# A minibinder at the surface of an OmpA family protein

The target is an OmpA family protein from Hahella.

Target sequence: MKNLSKFSLLAAAVIGLSACASSQPEPVVEEPVVIEPAQPEPVVEPAPEPVVEAAPMPSANIEFAFDSAKIGPGEQGDLQQWASYIQEGAYNRVEIHGHADDTGSADYNRKLSADRANSTVQALRNLVSGQVDFVVVPHGEEQPLAENSNEQGRQMNRRVEIVPQGASL

Starting binder: QSYYSSEEAEKYAREFLKEAIKLYENGEISEEALESFREANEEAQEEGYYLSYEELSEALEEALAQ

Predicted complex (target, then binder):
């Protein structure tokens, strides 16, 4: 391996170049590259405008833990999808429907559902620019999505539904 | 401290919350006491678990002592 003394490389870098400059010029191939290639200037045909398909309306609800109105980190992707949808569609009014499972009293659950909706409004306002009228609609336990008889159904009911209104067009 | 299935743990959390709400609505604990009880549950869930039966019982006893 090491005929490469630490200085062989330096000698090649310096002395070889000197030798090249005087005795071994690359032969200049005098091909007249006269013809600028008959490459037409690239015909910038205007690229067809990309077909921007409208993003599909998200279907995800914002879910909440038991007895909590705090938005978990797992919901950030769904919030971003909703914010992008609201922004791109130029919606000026969005209803935020809060829900609860059947654990608390009616009054308790109505307040919890309002708090969940308000938390969702705060999160969306951080993500959407412009003036959007977010309207809180608390339902308490009155509008279940699933049965409250098991934990899975109760989790589905601990949610906020996002309902854009006032179509952009 | 006993470890329960998540279904059993949620069941206990529900039962204790129902009792705490009932005590509050009957005037037996204050709104501040109810809120303190709720905050204990919420903090546990942020860390990925439910309070044990014993922890729920202690939290409710604290609310009653306020």
């Amino acid at each position: 391996m090491k005929n490469l003394s630490k200085f062989s490389l330096l000698a090649a870098a310096v002395i070889g170049l000197s030798a090249c400059a005087s005795s071994q010029p690359e032969p200049v191939v005098e091909e007249p590259v006269v013809i600028e290639p008959a490459q037409p200037e690239p015909v910038v045909e205007p690229a067809p405008e990309p077909v921007v398909e409208a993003a599909p309306m998200p279907s995800a609800n914002i879910e909440f833990a038991f007895d909590s109105a705090k938005i978990g980190p797992g919901e950030q992707g769904d919030l971003q999808q909703w914010a992008s949808y609201i922004q791109e569609g130029a919606y000026n009014r969005v209803e935020i429907h809060g829900h609860a499972d059947d654990t608390g009293s009616a009054d308790y659950n109505r307040k919890l559902s309002a708090d969940r909706a308000n938390s969702t409004v705060q999160a969306l306002r951080n993500l959407v620019s412009g003036q959007v009228d977010f309207v809180v609609v608390p339902h308490g336990e009155e509008q279940p999505l699933a049965e409250n008889s098991n934990e899975q159904g109760r989790q589905m009911n601990r949610r906020v539904e996002i309902v854009p209104q006032g179509a952009s067009l | 401290q006993s470890y329960y299935s998540s279904e059993e743990a949620e069941k206990y959390a529900r039962e204790f919350l129902k009792e705490a709400i009932k005590l509050y609505e009957n005037g037996e604990i204050s709104e501040e006491a109810l809120e303190s009880f709720r905050e204990a549950n919420e903090e546990a869930q942020e860390e990925g678990y439910y309070l044990s039966y014993e922890e729920l019982s202690e939290a409710l006893e604290e609310a009653l002592a306020q």

Every structure and outcome here comes from computer prediction, with nothing measured in a laboratory.

## The first helix and the target's Tyr108

The first variant has arginine in place of Glu7 and threonine in place of Ile21, both in the binder's first helix. Glu7 grazes the target's Glu151, and Ile21 rests against its Tyr108. As a result of these edits, predicted affinity decreases sharply. No reliable pose emerges, though the smaller, polar threonine plausibly covers an aromatic ring less well.

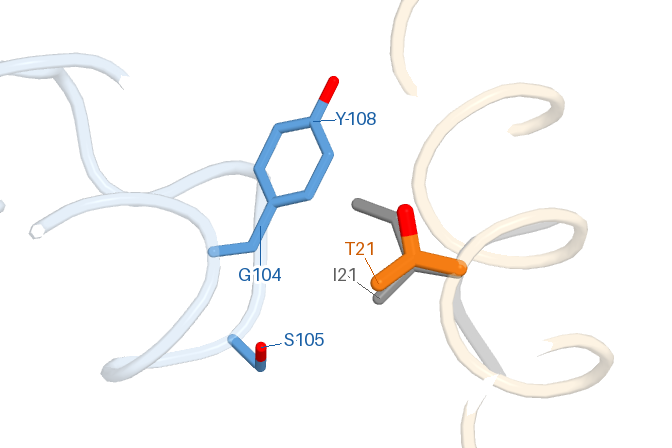
Threonine in place of Ile21, overlaid on the earlier pose near target Gly104, Ser105 and Tyr108, with the old side chain gray, the new one orange and target residues blue. The close-ups each come from a single predicted structure, whose polar contacts are dashed; only those that persist from model to model count as bonds in the text.

The next variant has glutamine in place of Ala13, which lies against the target's Phe66, and histidine in place of Ile21. Modelled recognition of the target is much poorer. Gln13 still meets Phe66, and His21 touches target Gly104 and Tyr108, but the binder shifts. Its Leu17 leaves Tyr108 and its Glu25 loses a hydrogen bond to target Ser105, while its Arg38 reaches target Leu112 and Asp115. The bulkier polar groups may disturb a close, nonpolar fit.

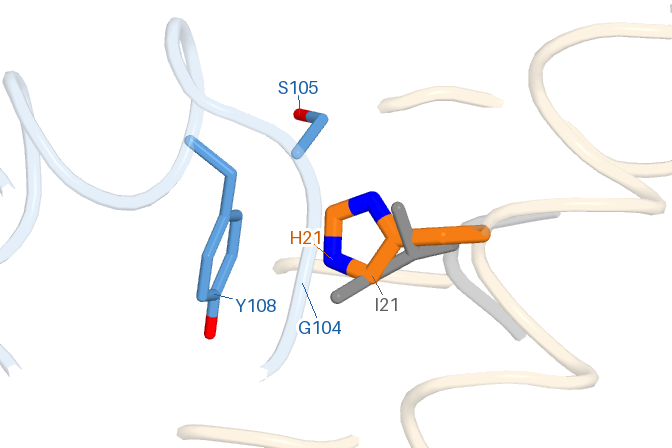
Histidine in place of Ile21 near target Gly104, Ser105 and Tyr108, with the old binder overlaid on the new pose.

## The target loop from Ala65 to Lys70

In the binder's second helix, aspartate goes in place of Glu42 and glycine in place of Glu46. Glu42 hydrogen-bonds to the target's Ser68, and Glu46 forms a salt bridge with its Lys70. The pair is expected to lower affinity. Asp42 keeps the hydrogen bond and touches Lys70, while Gly46 makes no lasting contact. Neither bridges to the lysine, and glycine may also loosen the helix.

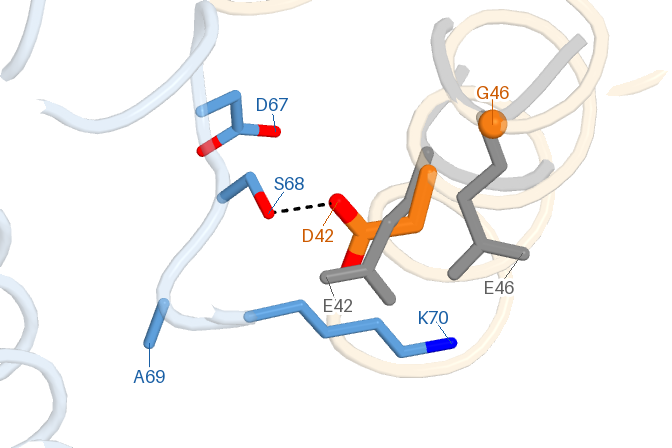
Aspartate in place of Glu42 and glycine in place of Glu46, beside target Asp67, Ser68, Ala69 and Lys70.

Another variant carries tyrosine in place of both Lys11 and Leu17. Lys11 has no stable contact, whereas Leu17 nestles among the target's Phe66, Asp67 and Tyr108. With these edits, computed affinity falls steeply. The complex cannot be modelled with confidence, but a space that suits leucine may be too tight for tyrosine.

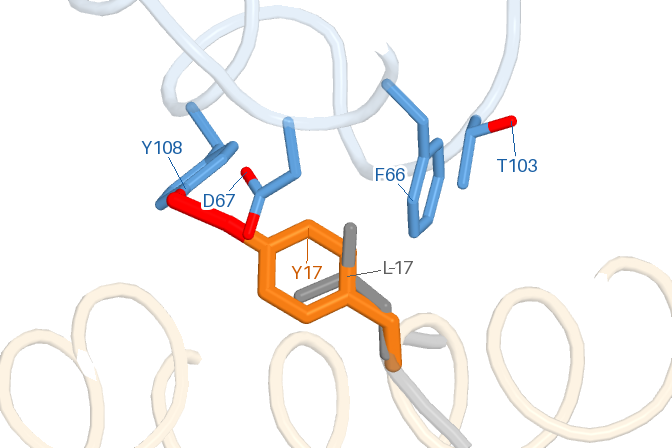
Tyrosine in place of Leu17, with target Phe66, Asp67, Thr103 and Tyr108.

Next come valine in place of Ile21, the contact with target Tyr108, and leucine in place of Gln45. Gln45 lies against the target's Ala65 and Phe66 and hydrogen-bonds to the backbone of Phe66. Predicted recognition is far poorer in this variant. Val21 and Leu45 still touch their respective rings, but the pose moves. Leucine's side chain cannot form the hydrogen bond and valine is shorter than isoleucine, so either could contribute.

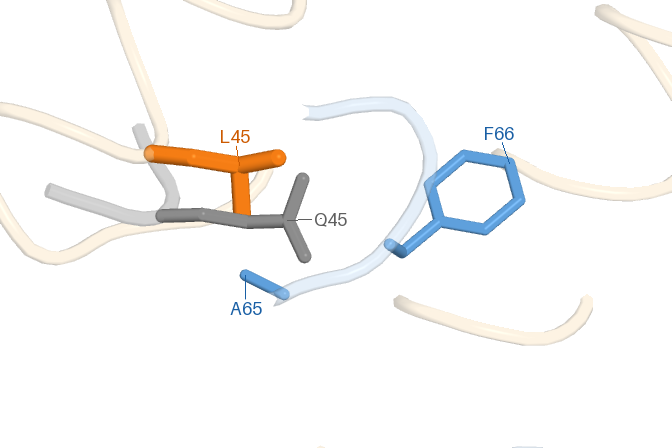
Leucine in place of Gln45, beside target Ala65 and Phe66.

## The charged patch around the target's Arg154

Methionine in place of Glu10 is paired with tyrosine in place of Leu17. Glu10 forms salt bridges with the target's Arg154 and Arg158, although it also sits near the acidic Asp101 and Glu151. These edits are expected to lower affinity greatly, and they yield no trustworthy pose. Methionine cannot form salt bridges, but Tyr17 has already accompanied a large loss, so methionine's share is unknown.

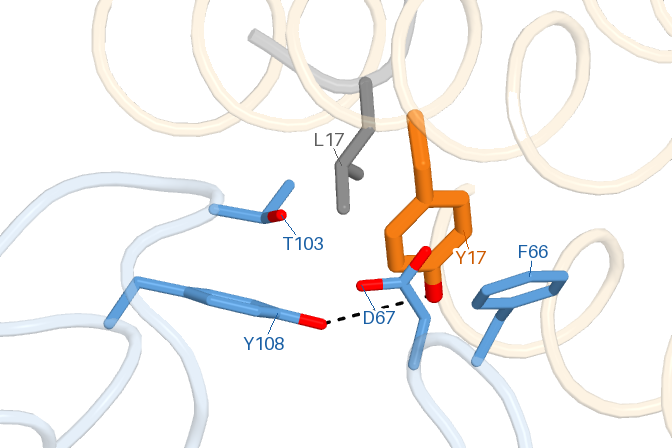
Tyrosine in place of Leu17, shown against target Phe66, Asp67, Thr103 and Tyr108.

Tyrosine in place of Leu17 appears again, now with leucine in place of Arg14. That arginine forms a salt bridge with the target's Asp102, hydrogen-bonds to Thr103, and lies against Phe66 and the like-charged Arg154. Predicted affinity drops heavily as a result, again without a dependable pose. Leucine offers none of arginine's polar bonds, yet the recurrence of Tyr17 suggests that crowding at position 17 could be enough.

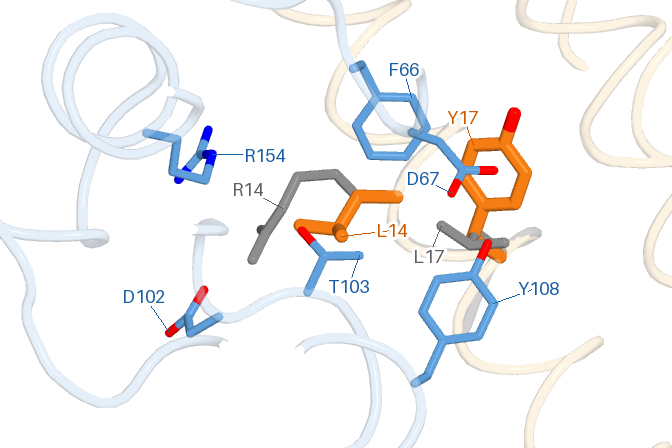
Leucine in place of Arg14 and tyrosine in place of Leu17, overlaid on the earlier pose with target Phe66, Asp67, Asp102, Thr103, Tyr108 and Arg154.

The following variant has threonine in place of Ser6 and arginine in place of Glu7. Both original residues only brush the target's Glu151. Computed recognition is poorer. Neither new residue holds a contact, the binder shifts, and its Arg38 loses a salt bridge to target Asp67. Arg7 may be unwelcome near the target's arginines. The earlier pairing of Arg7 with Thr21 fares worse still, which hints that Thr21 carries its own cost.

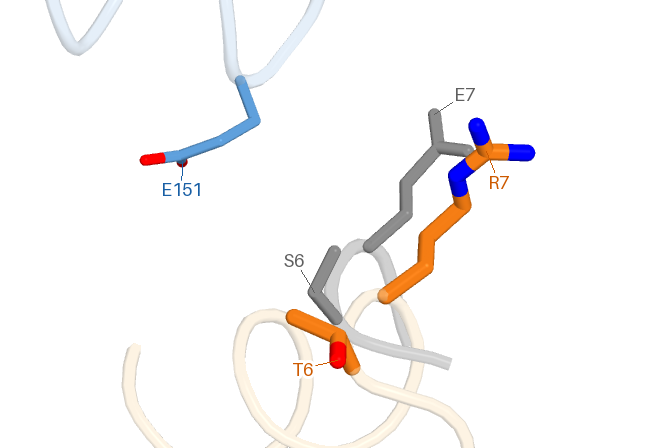
Threonine in place of Ser6 and arginine in place of Glu7, near target Glu151.

## The second helix and the target's aromatic rings

Asparagine goes in place of Gln1, which has no regular target contact, and glutamate in place of Gln45, the partner of the target's Phe66 backbone. The two edits are expected to lower affinity substantially. Asn1 stays clear of the target, and Glu45 only skims Ala65 and Phe66. Glutamate has glutamine's shape but lacks its hydrogen-bond donor, a likely reason for the loss.

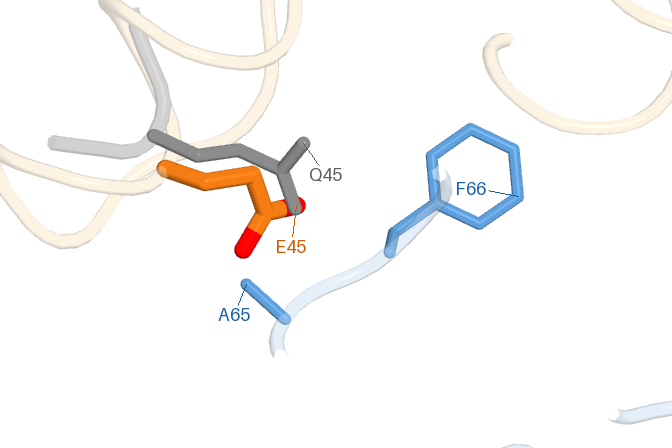
Glutamate in place of Gln45, beside target Ala65 and Phe66.

Tryptophan in place of Ile21 comes with lysine in place of Arg38. Both original residues lie against the target's Tyr108, and Arg38 also hydrogen-bonds to it and forms a salt bridge with Asp67. With this pair, predicted affinity decreases markedly, and no convincing pose is found. Tryptophan may be too large, and lysine keeps the charge but lacks the broad guanidinium group that can serve both partners.

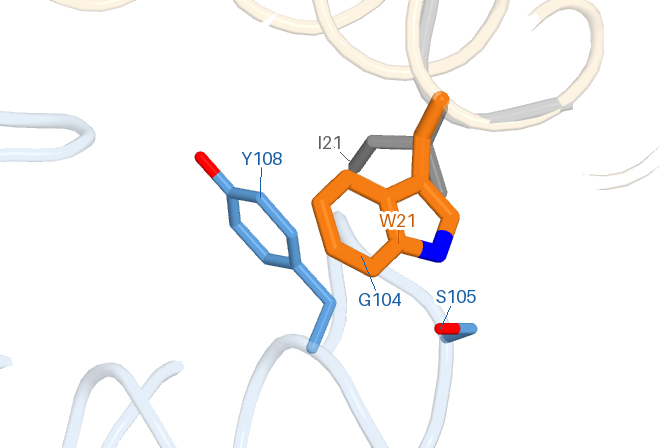
Tryptophan in place of Ile21, overlaid on the earlier pose near target Gly104, Ser105 and Tyr108.

The next edits are phenylalanine in place of Leu34, which touches the target's Tyr108, and alanine in place of Glu46, which pairs with its Lys70. Modelled recognition is better, and this variant succeeds the starting design as the current lead. Phe34 lies against Tyr108, while Ala46 gives up the salt bridge. Ring-to-ring packing may help, as may alanine, which favors a helix far more than the glycine tried earlier, but their effects cannot be separated.

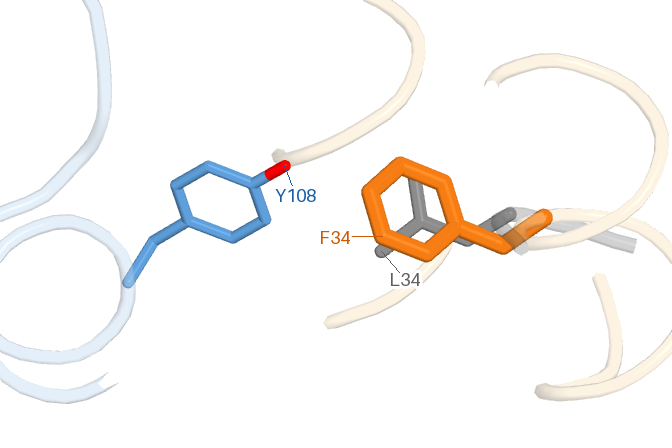
Phenylalanine in place of Leu34, beside target Tyr108.

On that background, tyrosine goes in place of Ser2, near the binder's amino terminus, and methionine in place of Glu35, in the second helix. Neither original residue has a persistent target contact. These edits are expected to raise affinity, and both are carried forward in the current lead. Neither new side chain engages the target, so direct contacts do not explain the gain. Elsewhere, the binder's Glu42 acquires a salt bridge to target Lys70, and its Glu10 no longer sits close to the like-charged target Asp101.

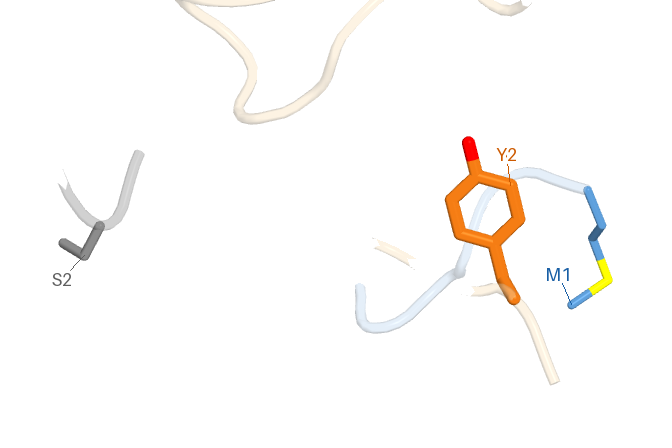
Tyrosine in place of Ser2 near target Met1, with the old binder overlaid on the new pose.

## The target's Ser68 and Lys70

Alanine in place of Asn41 accompanies asparagine in place of Glu42. Asn41 grazes the target's Phe66, while Glu42 now bonds to both Ser68 and Lys70. As a result, predicted affinity decreases steeply. Ala41 makes no firm contact, and Asn42 trades glutamate's bonds for a hydrogen bond to the backbone of target Asp67. The pose shifts, parting the binder's Glu10 from target Arg154 and Arg158 and its Ala13 from Phe66. Glu42 may help position the whole binder.

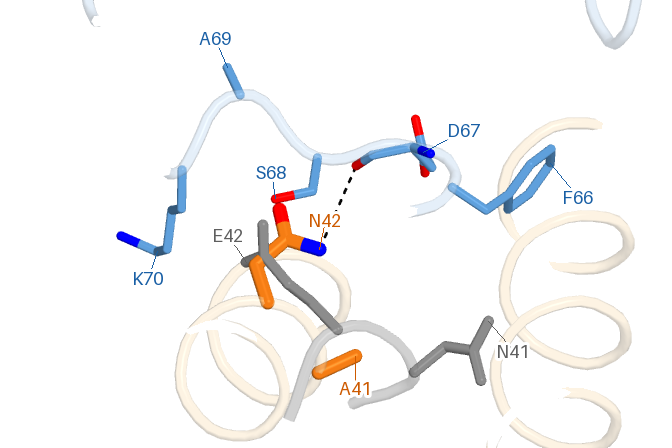
Alanine in place of Asn41 and asparagine in place of Glu42, along the target loop from Phe66 to Lys70.

Asparagine in place of Glu42 is then combined with glycine in place of Phe16, a first-helix residue with no sustained target contact. Computed recognition is much poorer than for the current lead. Gly16 stays off the target, and Asn42 only brushes its Phe66, Asp67 and Ser68. The lost polar bonds probably matter, though glycine could also weaken the binder's fold.

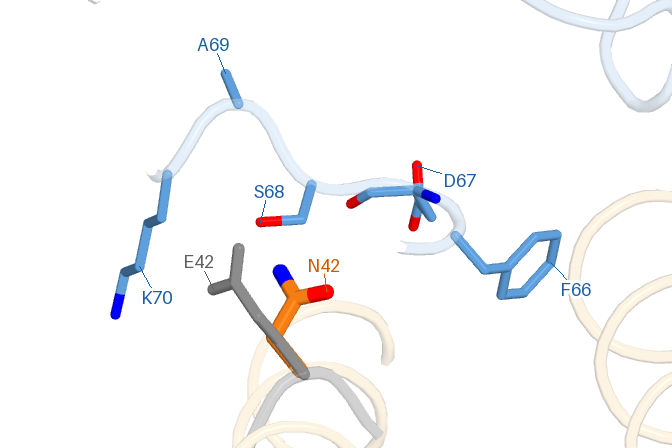
Asparagine in place of Glu42, beside target Phe66, Asp67, Ser68, Ala69 and Lys70.

Lysine goes in place of Glu28, in the loop after the first helix, and aspartate in place of Ala46. Neither original residue holds on to the target. The edits are expected to leave affinity about intact, and the current lead stands. Lys28 makes no contact. Asp46 forms a salt bridge with target Lys70 while Glu42 loses its own, so the lysine seems merely to exchange partners.

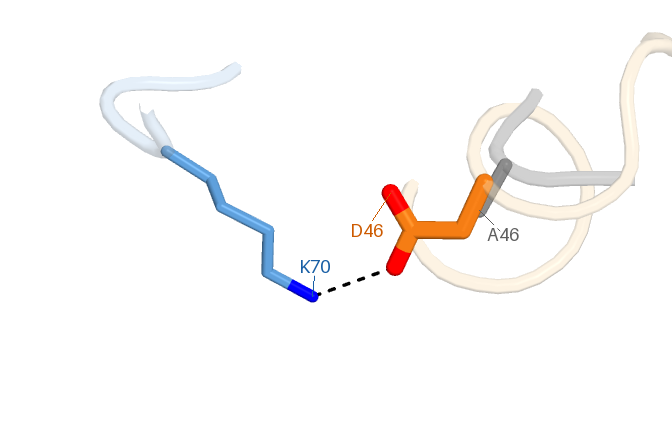
Aspartate in place of Ala46, near target Lys70.

Another variant has tyrosine in place of the noncontacting Lys11 and asparagine in place of Glu42, the partner of target Ser68 and Lys70. Modelled affinity falls sharply with these edits. Tyr11 finds no partner, and Asn42 only skims the target loop. Large losses with different companion edits point to the shorter, neutral asparagine as the common cause.

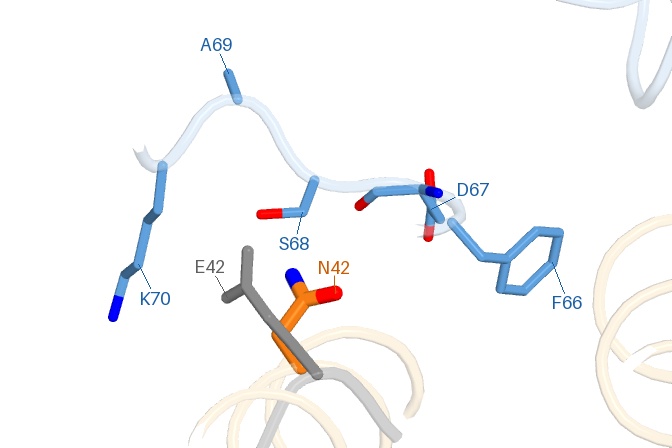
Asparagine in place of Glu42, shown against the target loop from Phe66 to Lys70.

Arginine in place of Glu42 is tried with leucine in place of Gln45, which hydrogen-bonds to the target's Phe66 backbone. Predicted recognition is poorer. Arg42 leaves Lys70 for a salt bridge and a backbone hydrogen bond with target Asp67, while Leu45 only packs against Phe66. The binder shifts, its Tyr50 leaving Phe66 and its Phe37 meeting target Leu10. The new bonds may partly compensate, since the loss is smaller than in the Asn42 variants.

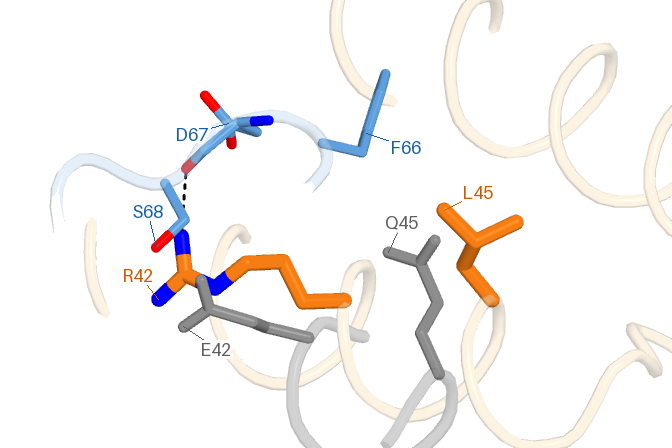
Arginine in place of Glu42 and leucine in place of Gln45 near target Phe66, Asp67 and Ser68, with the old binder overlaid on the new pose.

## The target's Asp102 and Thr103

Glutamate goes in place of Arg14, which bonds to the target's Asp102 and Thr103, and isoleucine in place of Tyr49, a loop residue without a stable contact. These edits are expected to lower affinity greatly. No credible pose results, but Glu14 would plausibly turn attraction to Asp102 into repulsion.

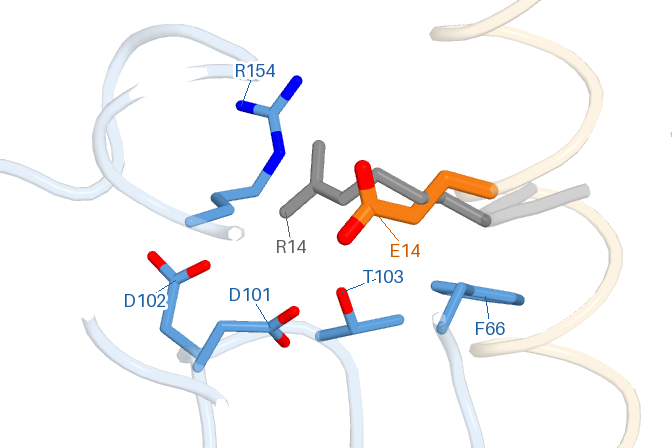
Glutamate in place of Arg14, overlaid on the earlier pose with target Phe66, Asp101, Asp102, Thr103 and Arg154.

## The interface as a whole

The best design carries Tyr2, Phe34, Met35 and Ala46. Its interface is modelled with confidence, and its predicted binding is far better than that of the starting design.

Final binder: QYYYSSEEAEKYAREFLKEAIKLYENGEISEEAFMSFREANEEAQAEGYYLSYEELSEALEEALAQ

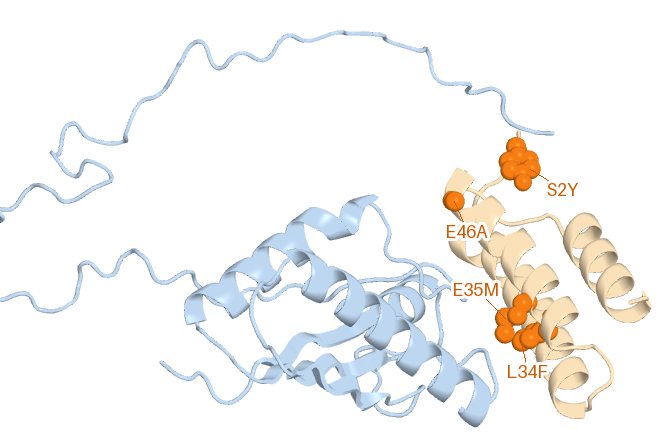
The final complex, with the target pale blue, the binder pale orange and the side chains that differ from the start as orange spheres.

Because the edits come in pairs, preferences at single positions remain inferences. The predictions favor close nonpolar packing around the target's two rings: the binder's small Ala13, Leu17 and Tyr50 against Phe66, and its Ile21 and Phe34 against Tyr108.

Around this core they favor long polar side chains matched to their partners. The binder's Glu7 and Glu10 engage target Arg154, with Glu10 also reaching Arg158. Arg14 serves target Asp102 and Thr103, Arg38 serves Asp67 and Tyr108, Glu42 serves Ser68 and Lys70, and Gln45 supplies a hydrogen bond to the Phe66 backbone. Position 46 needs no acid, and alanine suits it.

The predictions argue against tyrosine at binder position 17, smaller, polar or bulky replacements for Ile21, reversed charges at 7 and 14, asparagine at 42, and any side chain at 45 that cannot donate a hydrogen bond.